Reshaping a minibinder against an Acidovorax polyketide cyclase family protein

The starting design is a helical minibinder of 69 residues. Its second helix lies across strands and loops of the target, an Acidovorax protein of the polyketide cyclase / dehydrase and lipid transport family, while its third helix rests against a helix near the target's N-terminus.

Target sequence: MTDRHPTDPQAAVAAALGTAETGPPASTLQRPPGSLRVCLTTTLPAPAEWVAAQLQTTALFRHITAPLLRFGTVQGPWPAHWPLGDTELRFALFGLVPMGRQTARISVHACDGIPGAWPLLRDNGTGQLMRAWDHRITVQSLPGTPGKPERTCYTDEVFVRARHLPWLMTPLSAAFAWVFYLHRQRRWRQLARGHAHAQGRGAAA

Starting design: VRLSSSRSSKGKTLFHLLFDYLYLQHVLRRLRAAGDDSEDGRREAAEVERAMRRTAAALVAEAERERRR

Predicted complex (target, then binder):
Amino acid sequence: MTDRHPTDPQAAVAAALGTAETGPPASTLQRPPGSLRVCLTTTLPAPAEWVAAQLQTTALFRHITAPLLRFGTVQGPWPAHWPLGDTELRFALFGLVPMGRQTARISVHACDGIPGAWPLLRDNGTGQLMRAWDHRITVQSLPGTPGKPERTCYTDEVFVRARHLPWLMTPLSAAFAWVFYLHRQRRWRQLARGHAHAQGRGAAA
Amino acid sequence: VRLSSSRSSKGKTLFHLLFDYLYLQHVLRRLRAAGDDSEDGRREAAEVERAMRRTAAALVAEAERERRR
């Protein structure tokens, strides 16, 4: 019997979590078969650390998806922070047209070779309408200069495949995804601007 | 809308710890690849490495706690 120091933290983390949560580097992730890709990038006027912290909350998700899609949990109250792995959600278009259930499958992947990048956050979900909704978020610090604070390059990349009538519904789902992530990114920018304004005035209050 | 801030959180979630761990690992790899052998460069890499190891230990501990629930 030996008392082992964690001399290889990567091995200790992998053993504790299993491979699903600490999976391969982001660069090795594959495209789901039969899917269409939507990729949108925006600049957020906020530090990457703050953006990364917000991404971990379910409150942020609810804020940036509303009112276009309103989500609820299938069981119990919203957790404050996303658990790794599966969370089952229900959702409705404008809170009015039920769209069924979607499983969010949360995992985190190392980003290689990109200066200032945070790990990739992946929601590799499925649901009643979607065979694949593989959403990959990257957050990259854009360093500040004198008089211009740090900003964040934020990217939503999603691969979508409809469950039913895929030859028709997959392209329509991709078009909706494009609109949906434009909406999300607009609400993100509004939130980040509000944060930057508060930091500029009231940091010391 | 009220969003959680990291300042108001009590204890870190598994997701938060993993996110931080992977970020610190990435930063350390880049510092070592840059090859800055000055005293300042070595000090920064050592600080990042210590933070990464503390985060990994916290992550393993939190994973064990969650497994026991």
């Amino acid at each position: 019997m030996t008392d082992r120091h964690p001399t290889d933290p990567q091995a200790a983390v992998a053993a504790a979590l299993g491979t699903a949560e600490t999976g391969p580097p982001a660069s090795t992730l594959q495209r789901p078969p039969g899917s269409l890709r939507v990729c949108l990038t925006t600049t957020l006027p906020a530090p990457a650390e703050w953006v990364a912290a917000q991404l971990q909350t379910t409150a942020l998700f609810r804020h940036i998806t509303a009112p276009l899609l309103r989500f609820g949990t299938v069981q119990g109250p919203w957790p404050a922070h996303w658990p790794l792995g599966d969370t089952e959600l229900r959702f409705a278009l404008f809170g009015l047209v039920p769209m069924g259930r979607q499983t969010a499958r949360i995992s985190v992947h190392a980003c290689d070779g990109i200066p200032g990048a945070w790990p990739l956050l992946r929601d590799n979900g499925t649901g009643q309408l979607m065979r694949a909704w593989d959403h990959r978020i990257t957050v990259q610090s854009l360093p500040g200069t004198p008089g211009k604070p740090e900003r964040t390059c934020y990217t939503d990349e999603v691969f979508v495949r409809a469950r039913h009538l895929p030859w028709l519904m997959t392209p329509l789902s991709a078009a909706f995804a494009w609109v949906f992530y434009l909406h999300r990114q607009r609400r993100w920018r509004q939130l980040a601007r509000g944060h930057a304004h508060a930091q500029g005035r009231g940091a010391a209050a | 809308v009220r969003l959680s801030s990291s300042r108001s959180s009590k204890g870190k979630t598994l997701f938060h710890l993993l996110f931080d761990y992977l970020y610190l690992q990435h930063v350390l790899r880049r510092l070592r690849a840059a090859g800055d052998d000055s005293e300042d460069g070595r000090r920064e890499a050592a600080e990042v490495e210590r933070a990464m190891r503390r985060t990994a230990a916290a992550l393993v501990a939190e994973a064990e706690r969650e497994r026991r629930r």

All structures and outcomes here are model predictions, untested by experiment. Each candidate carries mutations in the binder and is compared with the template, the best design so far.

1. Q: Binder Phe15, in the second helix, sits against the target's Gln56, Trp82, Leu84, Val108 and Leu121. Is it true that F15G would leave binding unaffected? A: No, binding is predicted to rise. Glycine only grazes Gln56, Leu84 and Val108, but binder Thr13 now meets target Trp82 and Pro83 and hydrogen-bonds to the Trp82 backbone. The ring may have been too bulky to let this end settle. F15G is carried forward.

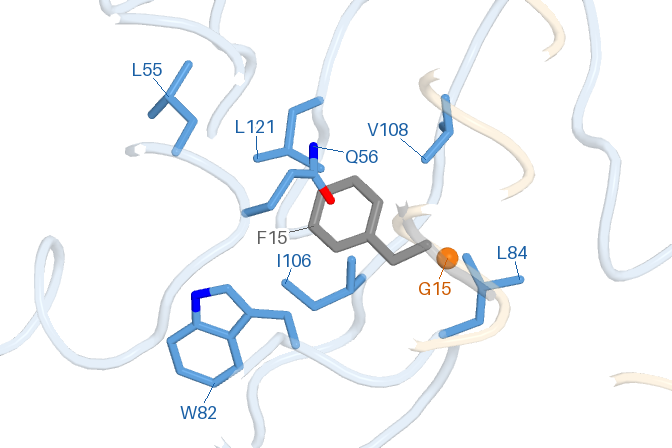
F15G, with the old side chain in gray, the new residue in orange, and target residues including Gln56, Trp82, Leu84 and Val108 in blue. These views use one predicted model apiece and draw its polar contacts as dashes; the text follows the consensus of the predictions, so the two can differ.

2. Q: Binder His26 lies against target Asp112 and hydrogen-bonds to the Ile114 backbone. Is the H26R variant predicted to be the better binder? A: No, it is predicted to be far worse. Arginine bonds to the backbone of target Cys111, Ile114 and Ala117, yet binder Leu22 loses target Ala110. Fitting the long side chain into this loop may disturb neighboring packing, outweighing the added hydrogen bonds.

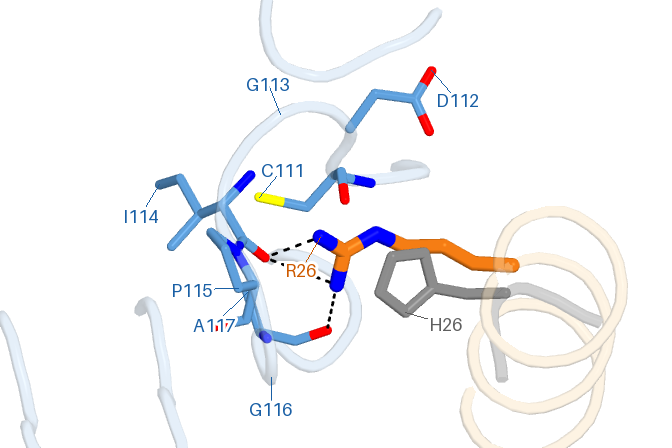
H26R beside the target loop from Cys111 to Ala117.

3. Q: Binder Tyr23 rests on target Trp118 and Pro119. Would Y23W make the binder better? A: Probably not; it looks much worse. The candidate cannot be placed reliably on the target, so its contacts are unknown. The larger indole plausibly does not fit a site that suits a single ring.

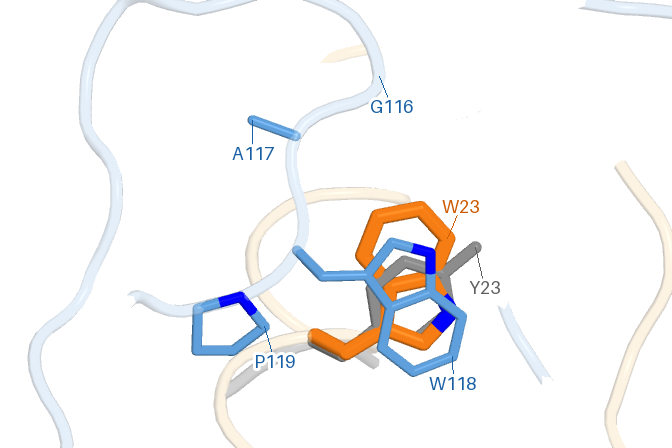
Y23W with target Gly116, Ala117, Trp118 and Pro119.

4. Q: Binder His16 touches target Gln56. Would H16M leave binding unaffected? A: No, predicted binding improves. Methionine keeps Gln56 and also reaches target His81, although binder Thr13 gives up its contacts with Trp82 and Pro83. A flexible, nonpolar chain may span this gap better than a short polar ring. H16M joins F15G in the template.

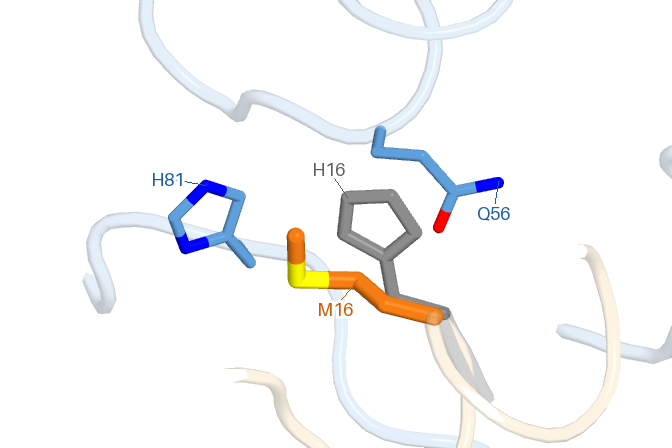
H16M with target Gln56 and His81.

5. Q: Binder Arg29 only brushes target Gln10 and Asp112 in this template. Is the R29S variant predicted to bind better? A: No, it is predicted to be comparable. Serine makes no lasting contact with the target, which suggests the arginine contributes little here. The template keeps Arg29.

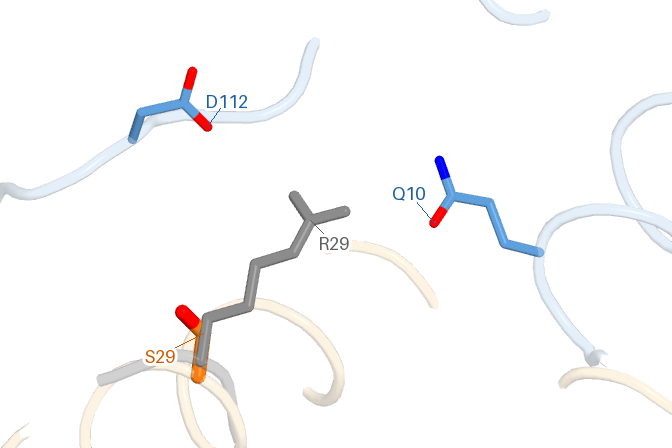
R29S near target Gln10 and Asp112.

6. Q: Binder Leu14 contacts target Leu17 and Leu84, and binder Phe19 nestles among target Ala52, Val108, Trp118 and Pro119. Binder Arg29 skims Gln10 and Asp112, while binder Arg30 leans on target Pro115. Would L14N, F19N, R29S and R30F together make the binder better? A: Probably not; the prediction is far worse. No dependable bound structure emerges. Trading the Phe19 ring for a small polar amide in a hydrophobic patch is a likely cause, and R29S alone is tolerated, but the other three mutations cannot be separated.

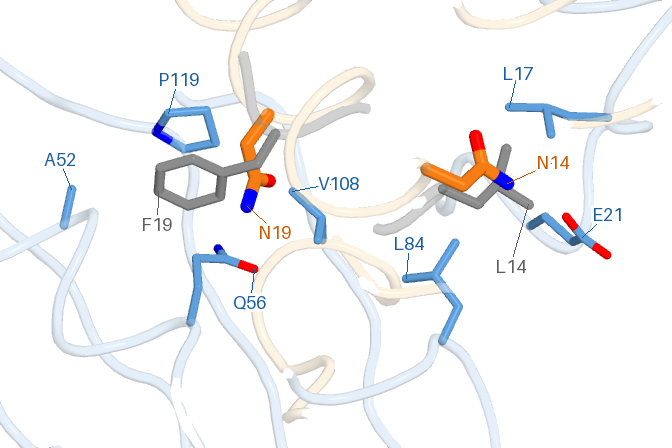
F19N and L14N, with the variant laid onto the earlier design's pose, among target residues including Leu17, Ala52, Leu84, Val108 and Pro119.

7. Q: Binder Leu14 lies against target Leu17 and Leu84. Is it true that L14W would leave binding unaffected? A: No, binding is expected to drop sharply. The model finds no trustworthy placement for this candidate. Tryptophan is hydrophobic too, so its size is the more likely problem beside the two target leucines.

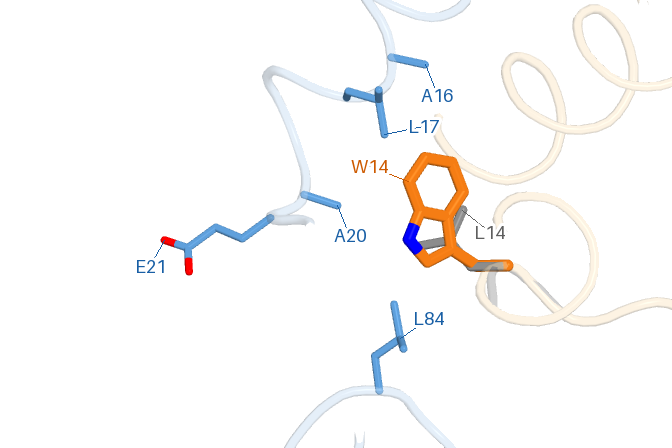
L14W with target Ala16, Leu17, Ala20, Glu21 and Leu84.

8. Q: Binder Arg53, in the third helix, hydrogen-bonds to the backbone of target Thr7 and lies over Pro9. Is the R53S variant predicted to be the better binder? A: No, it comes out about the same. Serine loses the hydrogen bond and keeps only a light touch on Pro9. Water may compete for such a bond, leaving it little net value. Arg53 stays.

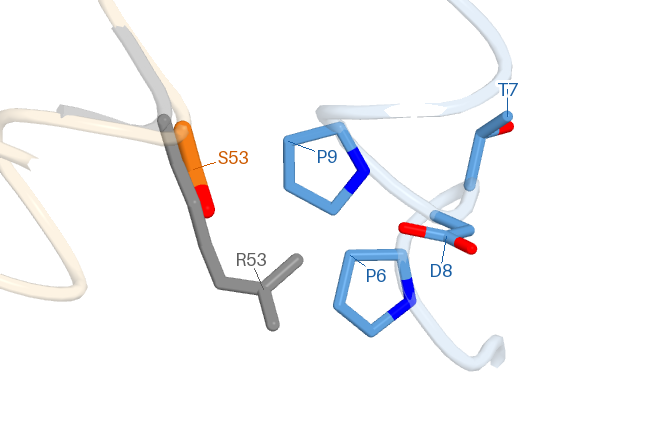
R53S beside target Pro6, Thr7, Asp8 and Pro9.

9. Q: Binder Arg2 and Met52 lightly touch target Glu49 and Pro9, respectively. Binder Phe19 sits among target Ala52, Val108, Trp118 and Pro119, and binder His26 bonds to the backbone of target Cys111 and Ile114. Would R2S, F19Y, H26G and M52Y make the binder better? A: Probably, yes. Tyr19 keeps the ring's contacts, adds target Gln56 and hydrogen-bonds to the Pro119 backbone. Tyr52 settles on Pro9, while Ser2 grazes Glu49 and Gly26 just reaches target Asp112. Elsewhere, binder Tyr23 gains target Ala117, binder Val60 gains target Val13 and binder Arg29 bonds to target Gln10, though binder Leu18 loses target Leu17. The new tyrosines may supply the gain, but no mutation is isolated. All four are carried forward.

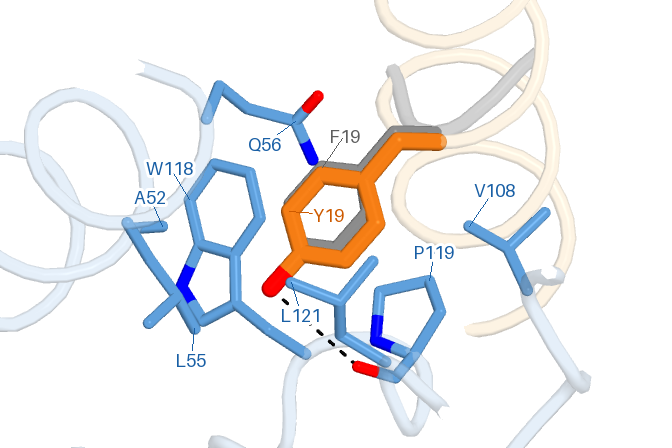
F19Y among target residues including Ala52, Gln56, Val108, Trp118 and Pro119.

10. Q: Binder Gln25 makes slight contact with target Gln10. Is it true that Q25R would leave binding unaffected? A: Yes, predicted binding is essentially unchanged. Arginine hydrogen-bonds to Gln10 and forms a salt bridge with target Asp112. Binder Arg29 already engages both, so a second arginine may be redundant. Gln25 stays.

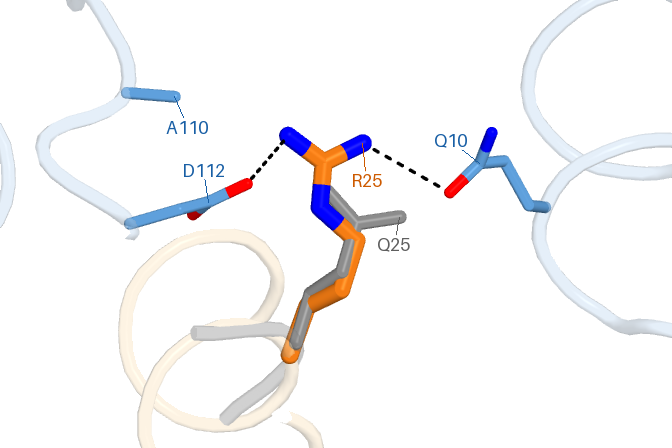
Q25R with target Gln10, Ala110 and Asp112.

11. Q: Binder Leu14 still contacts target Leu17 and Leu84. Is the L14Q variant predicted to bind better? A: No, the prediction is comparable. Glutamine keeps Leu17 and loses Leu84. Since a polar side chain of similar size is tolerated where tryptophan is not, space seems to matter more here than hydrophobicity. The template keeps Leu14.

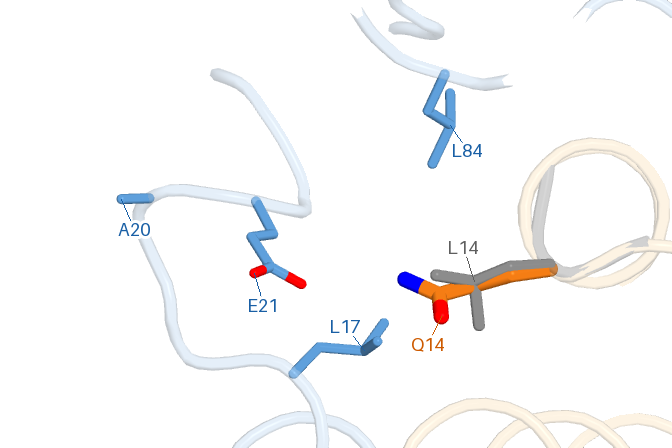
L14Q with target Leu17, Ala20, Glu21 and Leu84.

12. Q: Binder Met16 spans target Gln56 and His81, and binder Tyr19 fills its patch and bonds to the target's Pro119 backbone. Binder Gly26 brushes target Asp112, and binder Arg30 rests on target Pro115. Would M16Q, Y19F, G26S and R30Q make the binder better? A: Probably not; it looks unchanged. Gln16 touches and hydrogen-bonds to His81, Phe19 keeps the packing without the backbone bond, and Ser26 and Gln30 skim the target loop. Binder Ser5 and Tyr52 gain hydrogen bonds to target Glu49 and Asp8, respectively, while binder Arg53 leaves target Pro9. Gains may offset losses, or the Tyr19 hydroxyl may matter little. None of these mutations is kept.

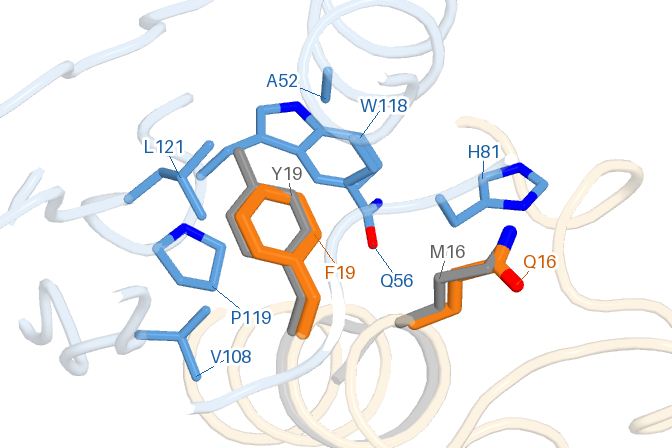
Y19F and M16Q with target residues including Gln56, His81, Trp118 and Pro119.

13. Q: Binder Ser4, in the first helix, scarcely reaches target Glu49. Would S4K leave binding unaffected? A: Yes, computed binding stays about the same. Lysine finds no steady partner despite the nearby acid, suggesting that this position is peripheral. Ser4 stays.

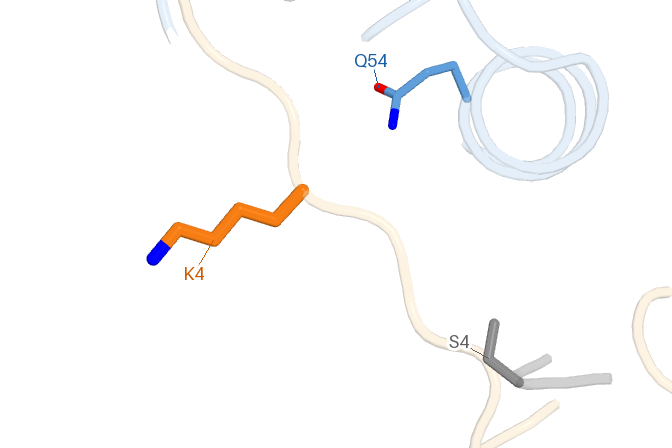
S4K near target Gln54, with the old binder laid onto the new pose.

14. Q: Binder Gln25 again only grazes target Gln10. Is the Q25S variant predicted to be the better binder? A: No, it is predicted to be similar. Serine has no stable target contact, and binder Arg29 loses its hydrogen bond to Gln10. With glutamine, arginine and serine faring alike, position 25 appears to carry little weight. The template is unchanged.

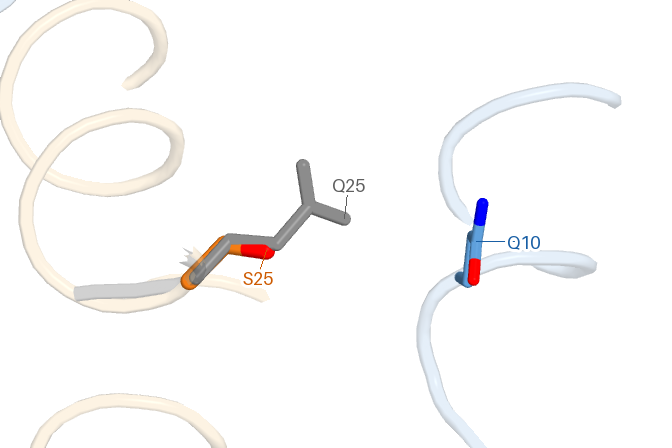
Q25S near target Gln10.

15. Q: Binder Arg29 bonds to target Gln10 and forms a salt bridge with Asp112. In the binder's third helix, Ala56 brushes target Pro9 and Val13, Leu59 rests on Val13, and Arg67 bonds to the backbone of target Ala16. Would R29M, A56L, L59F and R67I make the binder better? A: Probably not; it looks far worse. Phe59 contacts Ala16 instead of Val13. Only faint contacts link Met29 to Asp112, Leu56 to Val13, and Ile67 to target Ala15 and Thr19. Binder Leu14 also loses target Leu17 and Leu84, and binder Tyr21 loses Val13. Added bulk may push the helices apart, although the lost polar bonds could share the blame.

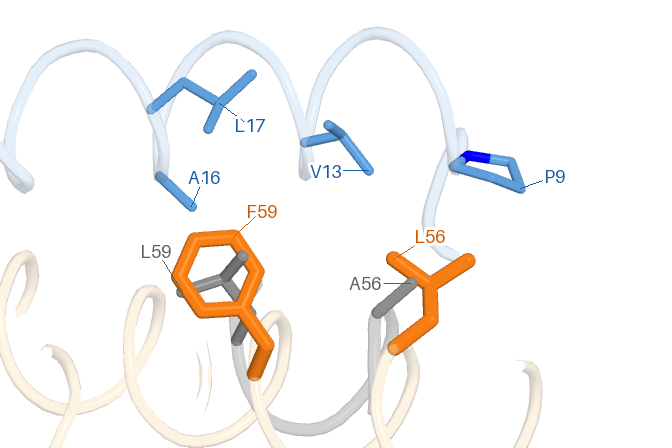
L59F and A56L facing target Pro9, Val13, Ala16 and Leu17.

The best design overall is candidate 9, which carries R2S, F15G, H16M, F19Y, H26G and M52Y. It is predicted to bind far better than the starting design, and its interface is modelled with confidence.

Final design: VSLSSSRSSKGKTLGMLLYDYLYLQGVLRRLRAAGDDSEDGRREAAEVERAYRRTAAALVAEAERERRR

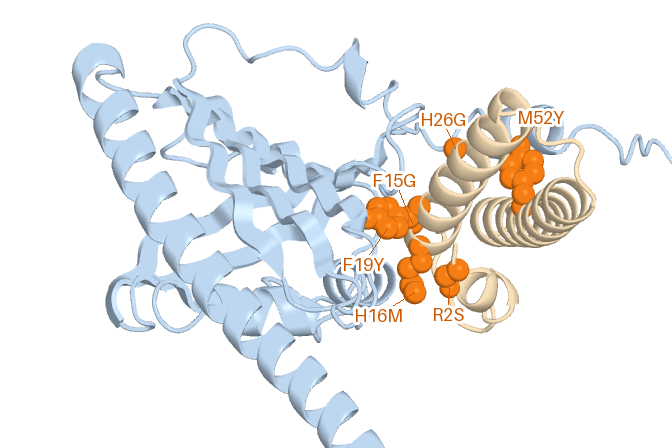
The final complex, with the target in pale blue, the binder in pale orange and the side chains that differ from the start as orange spheres.

The predictions favor a second helix that presents single aromatic rings at binder positions 19 and 23 to target Trp118 and Pro119, with binder Leu18 and Leu22 covering target Val108. Tyrosine or phenylalanine appears to serve at 19. They also favor glycine over phenylalanine at 15, a flexible side chain such as methionine reaching target His81 from 16, and a medium-sized residue at 14. Small residues are accommodated at 26, though they are tested only alongside other mutations.

On the third helix, the favored design sets Tyr52 on target Pro9 and lays Leu59, Val60 and Ala63 along target Ala12, Val13 and Ala16. Single changes at binder positions 4, 25, 29 and 53 make little predicted difference, even when a polar bond is gained or lost. The predictions argue against tryptophan at 14 or 23 and arginine at 26. Less certainly, because the evidence comes from combined mutations, they also warn against removing the ring at 19 or adding bulk at 56 and 59.